Student: Which surface does this 63-residue minibinder cover on its target, a RelE/ParE family toxin from a type II toxin-antitoxin system of Coriobacteriia?

The target sequence is MAEAQQEYRDIVGYLVSMSRSEQAARNFMEEFDKQVNLVAENPELYGLSRVPELAERGYRCAPMNNYIALYKVADGQIVVCRIVHKSRDYARLL

The starting binder is MVEVRVRDGVAMATIYGNGGGSYSRPVIQRIPDPSDEDLAAFVRSAVRAAERWVREEREAAAR

In silico complex, binder last:
Amino acid sequence: MAEAQQEYRDIVGYLVSMSRSEQAARNFMEEFDKQVNLVAENPELYGLSRVPELAERGYRCAPMNNYIALYKVADGQIVVCRIVHKSRDYARLL
Amino acid sequence: MVEVRVRDGVAMATIYGNGGGSYSRPVIQRIPDPSDEDLAAFVRSAVRAAERWVREEREAAAR
Repeated sequence: MAEAQQEYRDIVGYLVSMSRSEQAARNFMEEFDKQVNLVAENPELYGLSRVPELAERGYRCAPMNNYIALYKVADGQIVVCRIVHKSRDYARLL
Repeated sequence: MVEVRVRDGVAMATIYGNGGGSYSRPVIQRIPDPSDEDLAAFVRSAVRAAERWVREEREAAAR
């Protein structure tokens, strides 16, 4: 189901808690907004996933510091499906 | 329930399901200087995009 919005909130909460600094969380939020703007201007800016199963389903990966956003382009719109740490095994996420 | 924000010409809608759970996926589209009708149309198409994605995932899982 839809998970990226909850993952965004969880990452922000994690950064505030573990770093004991709102600056780390603020930096992530600013990077998210930056990448959203870039992808909104050019939805195919990032290529399809390097994982064949995800690529076949149309997933693309936008970088966000130590995280990535898995997204799809549909009818000129962008759906952000997941936001995960870049070290995760992407094939098992979907 | 739909929450919409516009920043720097980019509209983002967060769609919350009533019977489908508490999680949502943001839908994003570039709409510079949107009118009220531009935003209403964006919301309608954002809901369709989210529903299409959910349907496609269910079909893929069923195979």

Tutor: It covers the target's N-terminal segment, a helix face running from Phe32 to Glu41, and the strands around Lys72 to Cys81. The binder's third strand pairs with the backbone of target Ile78 and Val80, while its helix reaches target Lys72, Asp75 and Gln77. All structures and binding effects here are inferred by computation, not observed.

Student: Taking that design as the baseline, what does p.Pro26Phe do to the binder?

Tutor: The modelled interface improves, and this variant becomes the baseline. Proline, in the third strand, rests against target Gln5. Phenylalanine keeps that contact and the backbone hydrogen bond to target Val80, while also packing against target Ala4, Tyr8, Phe32 and Val80. Its ring probably fills a largely hydrophobic pocket that proline leaves empty.

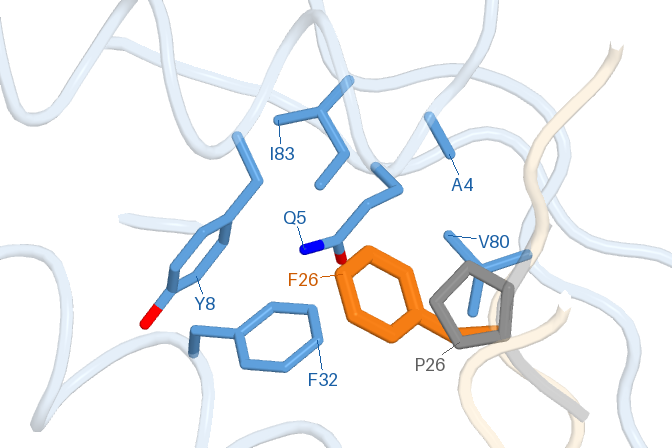
The p.Pro26Phe site, with the old side chain in gray, the new one in orange, and target residues including Tyr8, Phe32 and Val80 in blue. Each close-up shows one of several predicted models, with close polar atoms joined by dashes; the description keeps to bonds found in a majority of the models.

Student: What about p.Phe42Pro with p.Glu57Lys?

Tutor: The modelled interface deteriorates sharply. In the baseline helix, Phe42 grazes target Gln77 and Glu57 hydrogen-bonds to target Tyr59. The variant cannot be placed reliably, so its contacts are unknown. Proline may disrupt the helix, but the two effects are not separated.

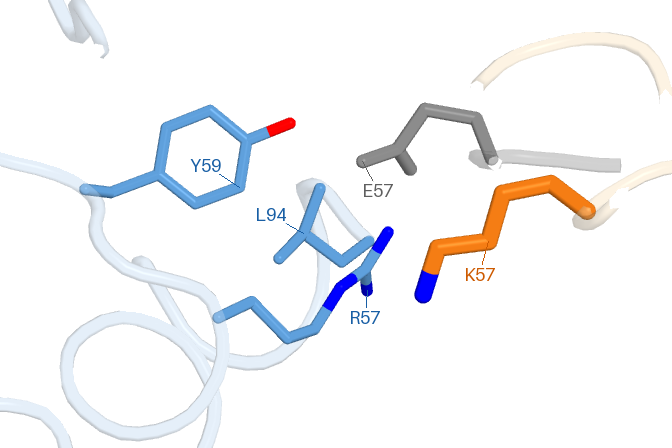
The p.Glu57Lys site near target Arg57 and Tyr59, with the variant laid onto the earlier design's pose.

Student: And p.Phe42Leu alone?

Tutor: It is far inferior by the score, again without a dependable placement. Leucine suits helices, and the faint contact of Phe42 with target Gln77 hardly explains such a loss. The ring may instead support the binder's own fold.

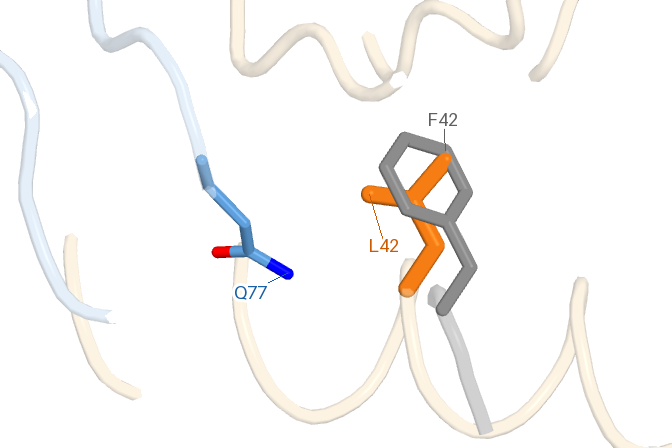
The p.Phe42Leu site beside target Gln77.

Student: How does p.Tyr16Phe with p.Ser22Glu fare?

Tutor: It is about level by the score, so the baseline stays. Either ring at position 16, in the second strand, lies against target Gln5, and either loop residue at 22 only brushes target Met1 and Glu3.

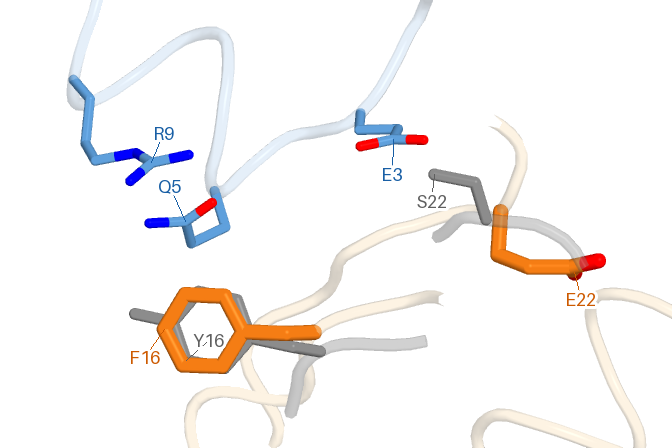
The p.Tyr16Phe and p.Ser22Glu sites with target Glu3, Gln5 and Arg9.

Student: What happens with p.Trp53Phe?

Tutor: This variant is superior by the score and becomes the baseline. Tryptophan, on the helix, hydrogen-bonds to target Tyr59 and packs against it and target Lys72 and Cys81. Phenylalanine gives up that bond and meets target Lys72, Ala74 and Val79. A smaller, wholly nonpolar side chain may settle more easily onto these strands.

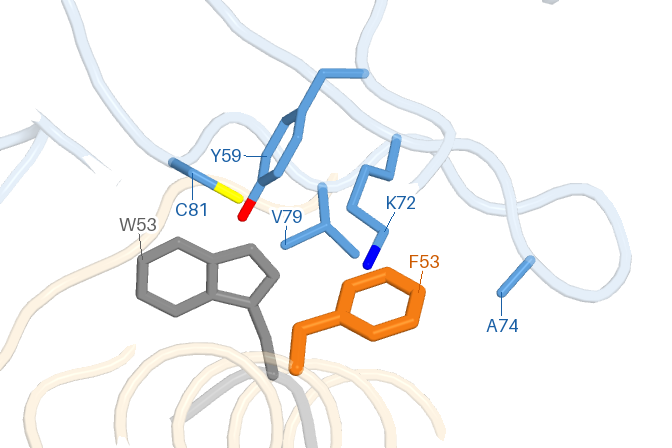
The p.Trp53Phe site among target Tyr59, Lys72, Ala74, Val79 and Cys81.

Student: What comes of p.Arg25Tyr with p.Phe26His?

Tutor: The modelled interface deteriorates. Tyr25 touches target Ala2 and Val79, but lacks arginine's hydrogen bond to the target Ala2 backbone. His26 gains a hydrogen bond to target Gln5 while losing target Tyr8, Phe32 and Ile83. A smaller, polar ring probably suits the pocket less well, though either substitution could contribute.

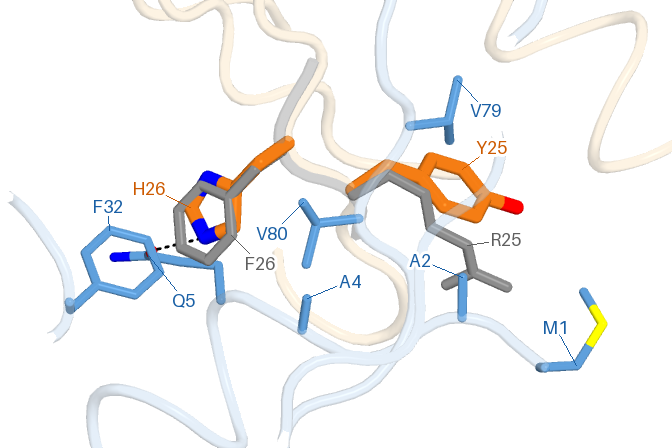
The p.Arg25Tyr and p.Phe26His sites with target Ala2, Gln5, Phe32 and Val79.

Student: What if p.Phe26Pro is made on this baseline?

Tutor: The result is far inferior by the score. Proline still packs against target Val80 and keeps the backbone bond, but loses target Ala4, Gln5, Tyr8, Phe32 and Ile83. This isolates position 26 and suggests that strand pairing cannot make up for an empty pocket.

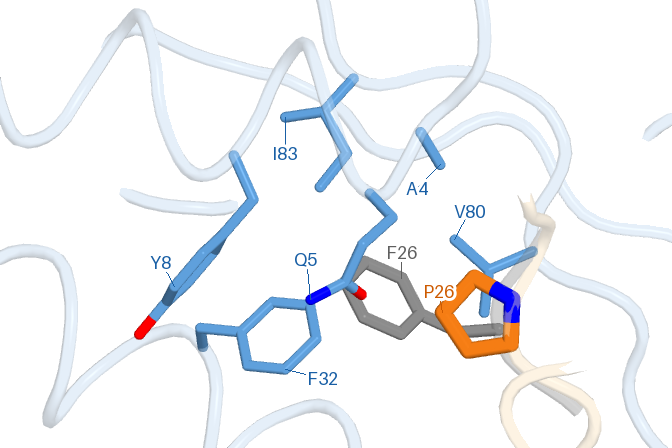
The p.Phe26Pro site facing target Tyr8, Phe32, Val80 and Ile83.

Student: How about p.Ser22Gly?

Tutor: The modelled interface holds about steady, and serine stays. It only skims target Met1 and Glu3, while glycine makes no lasting contact, so this loop side chain seems to contribute little.

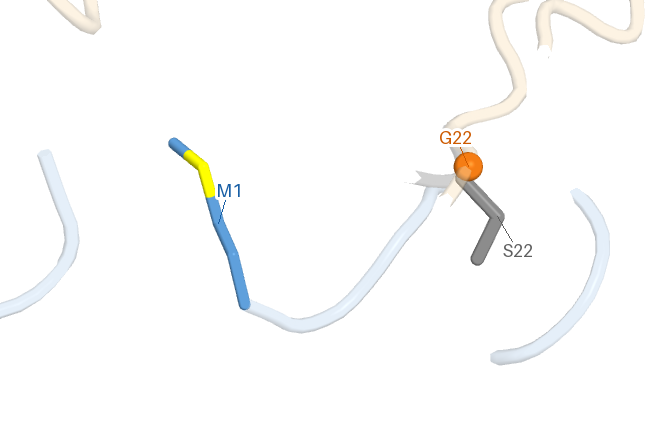
The p.Ser22Gly site near target Met1.

Student: And p.Arg7Lys together with p.Phe26Val?

Tutor: That pair is inferior by the score. In the first strand, the salt bridge from Arg7 to target Asp33 dwindles to a glancing contact. Val26 keeps the backbone bond but packs only against target Gln5. Valine favors strands, yet is probably too short for the pocket; its share of the loss is not isolated.

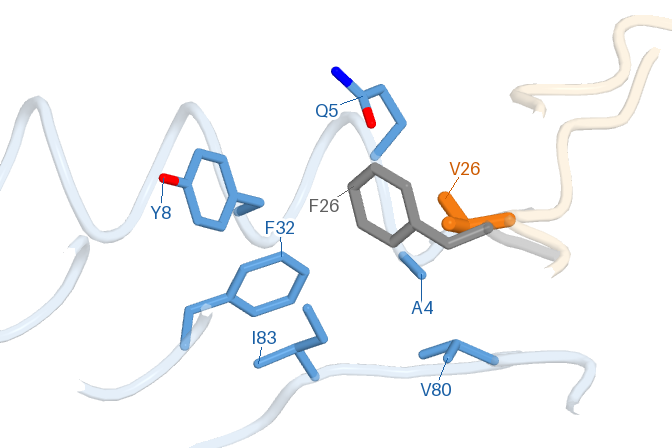
The p.Phe26Val site with target Gln5, Tyr8, Phe32 and Val80.

Student: What does p.Phe42Val do?

Tutor: The modelled interface deteriorates greatly. Phe42 lies against target Gln77 in this baseline, whereas valine has no stable target contact. Every replacement tried here fares badly, which fits a role for the ring in holding the binder's shape, although the contacts cannot establish that.

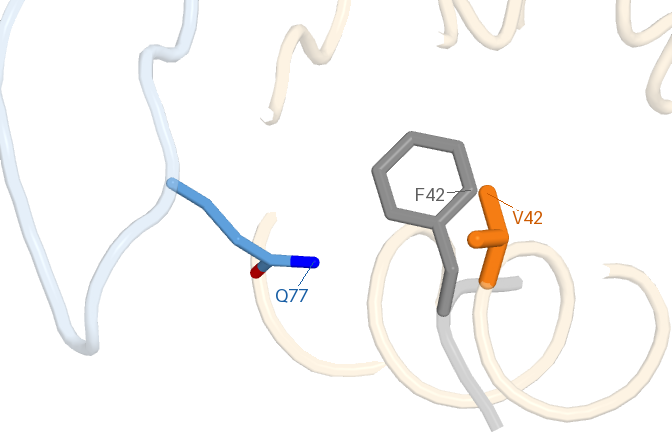
The p.Phe42Val site beside target Gln77.

Student: How does p.Met12Lys with p.Phe26Thr compare?

Tutor: By the score, it is inferior. Met12, in the second strand, packs against target Phe32, which lysine scarcely reaches. Thr26 retains only the backbone bond to target Val80, and the salt bridge from binder Arg5 to target Asp33 also disappears. Both substitutions strip nonpolar cover from the same patch, a plausible joint cause.

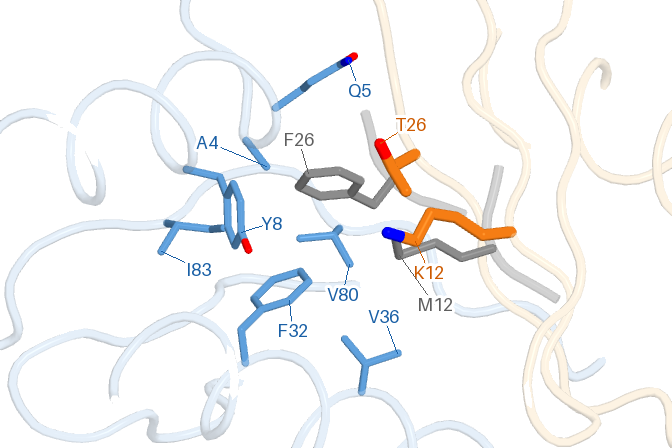
The p.Met12Lys and p.Phe26Thr sites with target Tyr8, Phe32, Val36 and Val80.

Student: What about p.Arg25Val with p.Phe53Val?

Tutor: The modelled interface improves, and both valines enter the baseline. Val25 packs against target Ala2 and Val79, giving up arginine's hydrogen bond and its contact with target Cys81. Val53 keeps target Val79 but releases target Lys72 and Ala74. Nearby, binder Ser24 gains a backbone bond to target Ala2, and binder Tyr16 a hydrogen bond to target Gln5. Compact side chains may let the target's N-terminus settle closer, but neither substitution earns the credit alone.

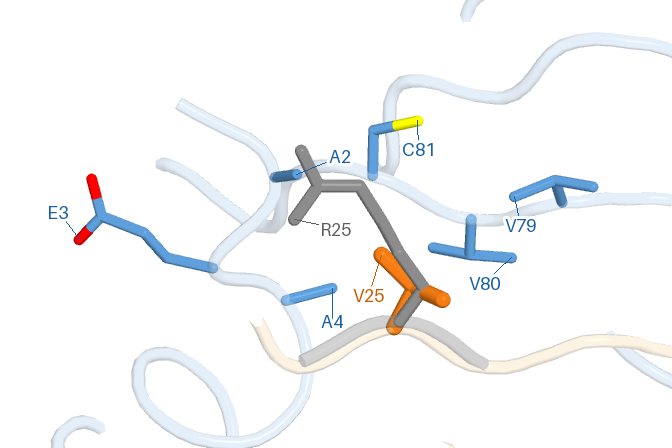
The p.Arg25Val site with target Ala2, Val79 and Cys81.

Student: What follows from p.Val10Tyr with p.Arg30Val?

Tutor: This variant is inferior by the score. Val10 sits on target Asn37 and Ala40, whereas tyrosine shifts to target Val36 and Asn37. Val30 keeps target Ala40 but loses arginine's packing and salt bridge with target Glu41. The lost charge pair, the added bulk against the target helix, or both may be responsible.

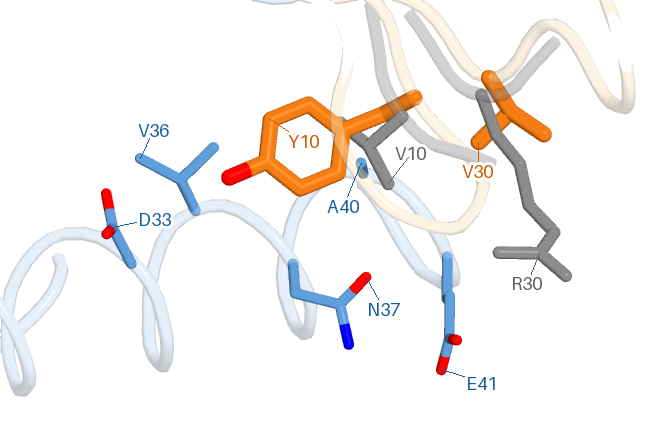
The p.Val10Tyr and p.Arg30Val sites along target Val36, Asn37, Ala40 and Glu41.

Student: And p.Ser24Ile?

Tutor: The modelled interface deteriorates. This third-strand position keeps its backbone bonds to target Ala2, Ala4 and Gln5, but isoleucine has no hydroxyl to bond with the backbone of target Gln5 and Gln6. Binder Tyr16 also loses hold of target Gln5. A small polar side chain seems better suited to this exposed backbone.

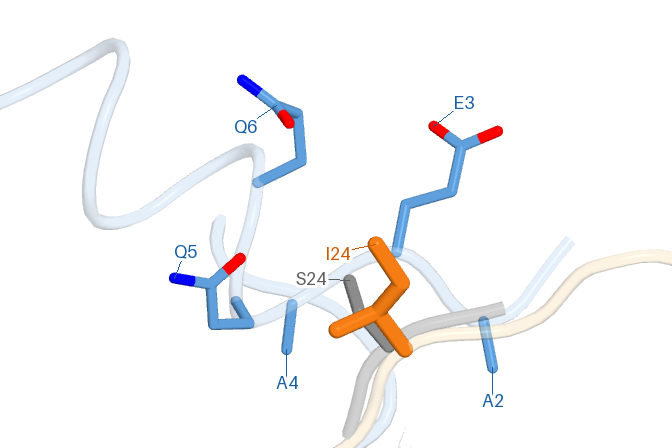
The p.Ser24Ile site alongside target Ala2 through Gln6.

Student: What is the effect of p.Arg7Glu?

Tutor: There is little change by the score, and arginine stays. The salt bridge to target Asp33 vanishes, and glutamate finds no steady partner. That bridge appears dispensable, perhaps because binder Arg5 pairs with the same aspartate.

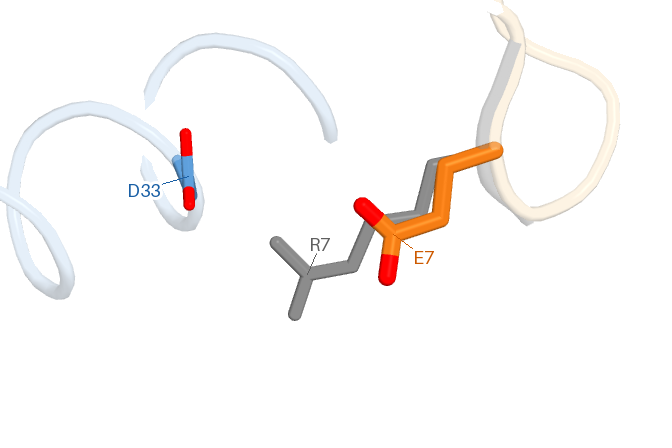
The p.Arg7Glu site near target Asp33.

Student: How does p.Phe26Tyr fare?

Tutor: It roughly ties by the score, so phenylalanine remains. Both rings contact target Ala4, Gln5, Tyr8, Phe32 and Val80. The pocket apparently accepts the extra hydroxyl as long as a six-membered aromatic ring fills it.

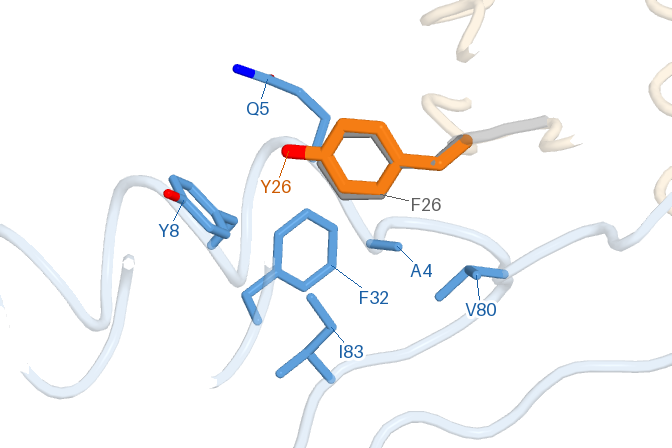
The p.Phe26Tyr site among target Ala4, Gln5, Tyr8, Phe32 and Val80.

Student: What about p.Ser45Thr?

Tutor: The modelled interface is essentially unchanged, and serine is retained. Both residues offer a hydroxyl from the helix and hydrogen-bond to target Gln77, which probably makes them interchangeable.

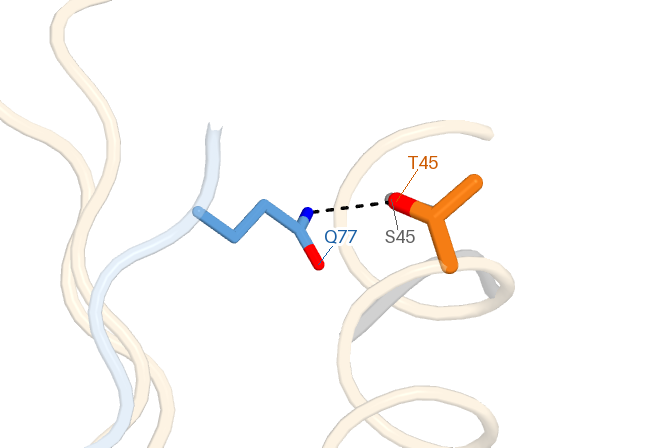
The p.Ser45Thr site beside target Gln77.

Student: What happens with p.Val27His?

Tutor: The modelled interface deteriorates steeply. Valine, in the third strand, packs against target Gln77; histidine hydrogen-bonds to that residue and touches target Val79. These contacts do not explain the loss. A larger polar ring may be hard to accommodate beside the paired strands.

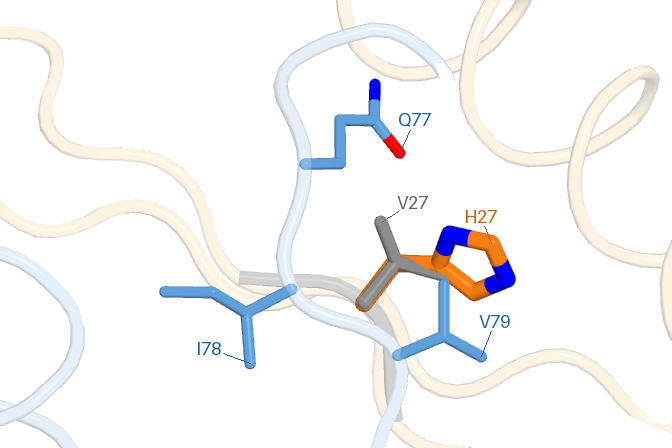
The p.Val27His site with target Gln77, Ile78 and Val79.

Student: And p.Ala49Ile?

Tutor: It is comparable by the score and is not carried forward. Alanine, on the helix, only just reaches target Ala74, Gln77 and Val79, while isoleucine packs against target Ala74, Asp75 and Gln77. The salt bridge from binder Glu56 to target Lys72 is lost, possibly offsetting the added packing.

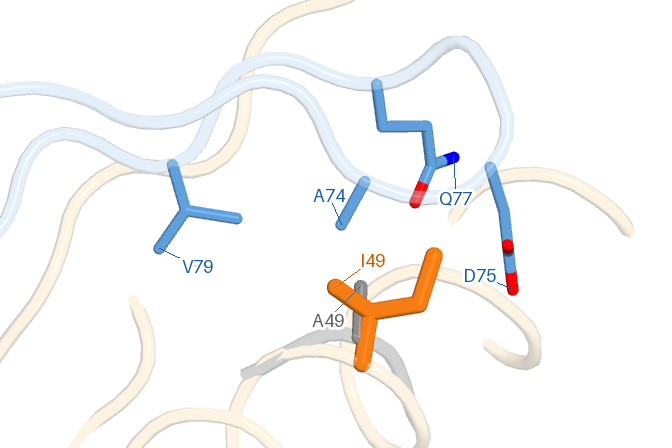
The p.Ala49Ile site with target Ala74, Asp75, Gln77 and Val79.

Student: Which design comes out best overall?

Tutor: The one carrying p.Arg25Val, p.Pro26Phe and p.Trp53Val relative to the start. It is far superior to the starting design by the score, and its interface is predicted with confidence.

Its sequence is MVEVRVRDGVAMATIYGNGGGSYSVFVIQRIPDPSDEDLAAFVRSAVRAAERVVREEREAAAR

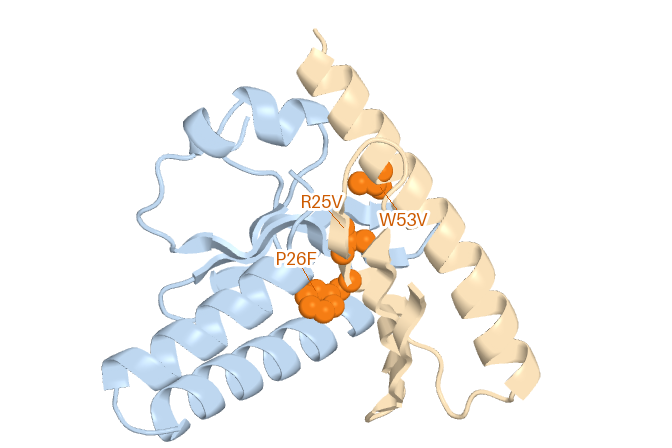
The whole final complex, with the target in pale blue, the binder in pale orange, and side chains that differ from the start as orange spheres.

Student: So what does this target want from a binder?

Tutor: The predictions favor a strand paired with target Ile78 and Val80, carrying phenylalanine or tyrosine at 26 to fill the pocket by target Tyr8 and Phe32. On the binder, they also favor a small hydroxyl side chain at 24, valine at 27, compact valines at 25 and 53 taken together, and phenylalanine at 42. Binder Val10, Met12 and Arg30 cover the target helix, although the evidence for them comes only from paired substitutions.

The variants at binder positions 7, 16, 22, 45 and 49 suggest some freedom there. The predictions argue against shrinking the ring at 26, replacing Phe42, or placing isoleucine at 24 or histidine at 27, even when a substitution adds a hydrogen bond.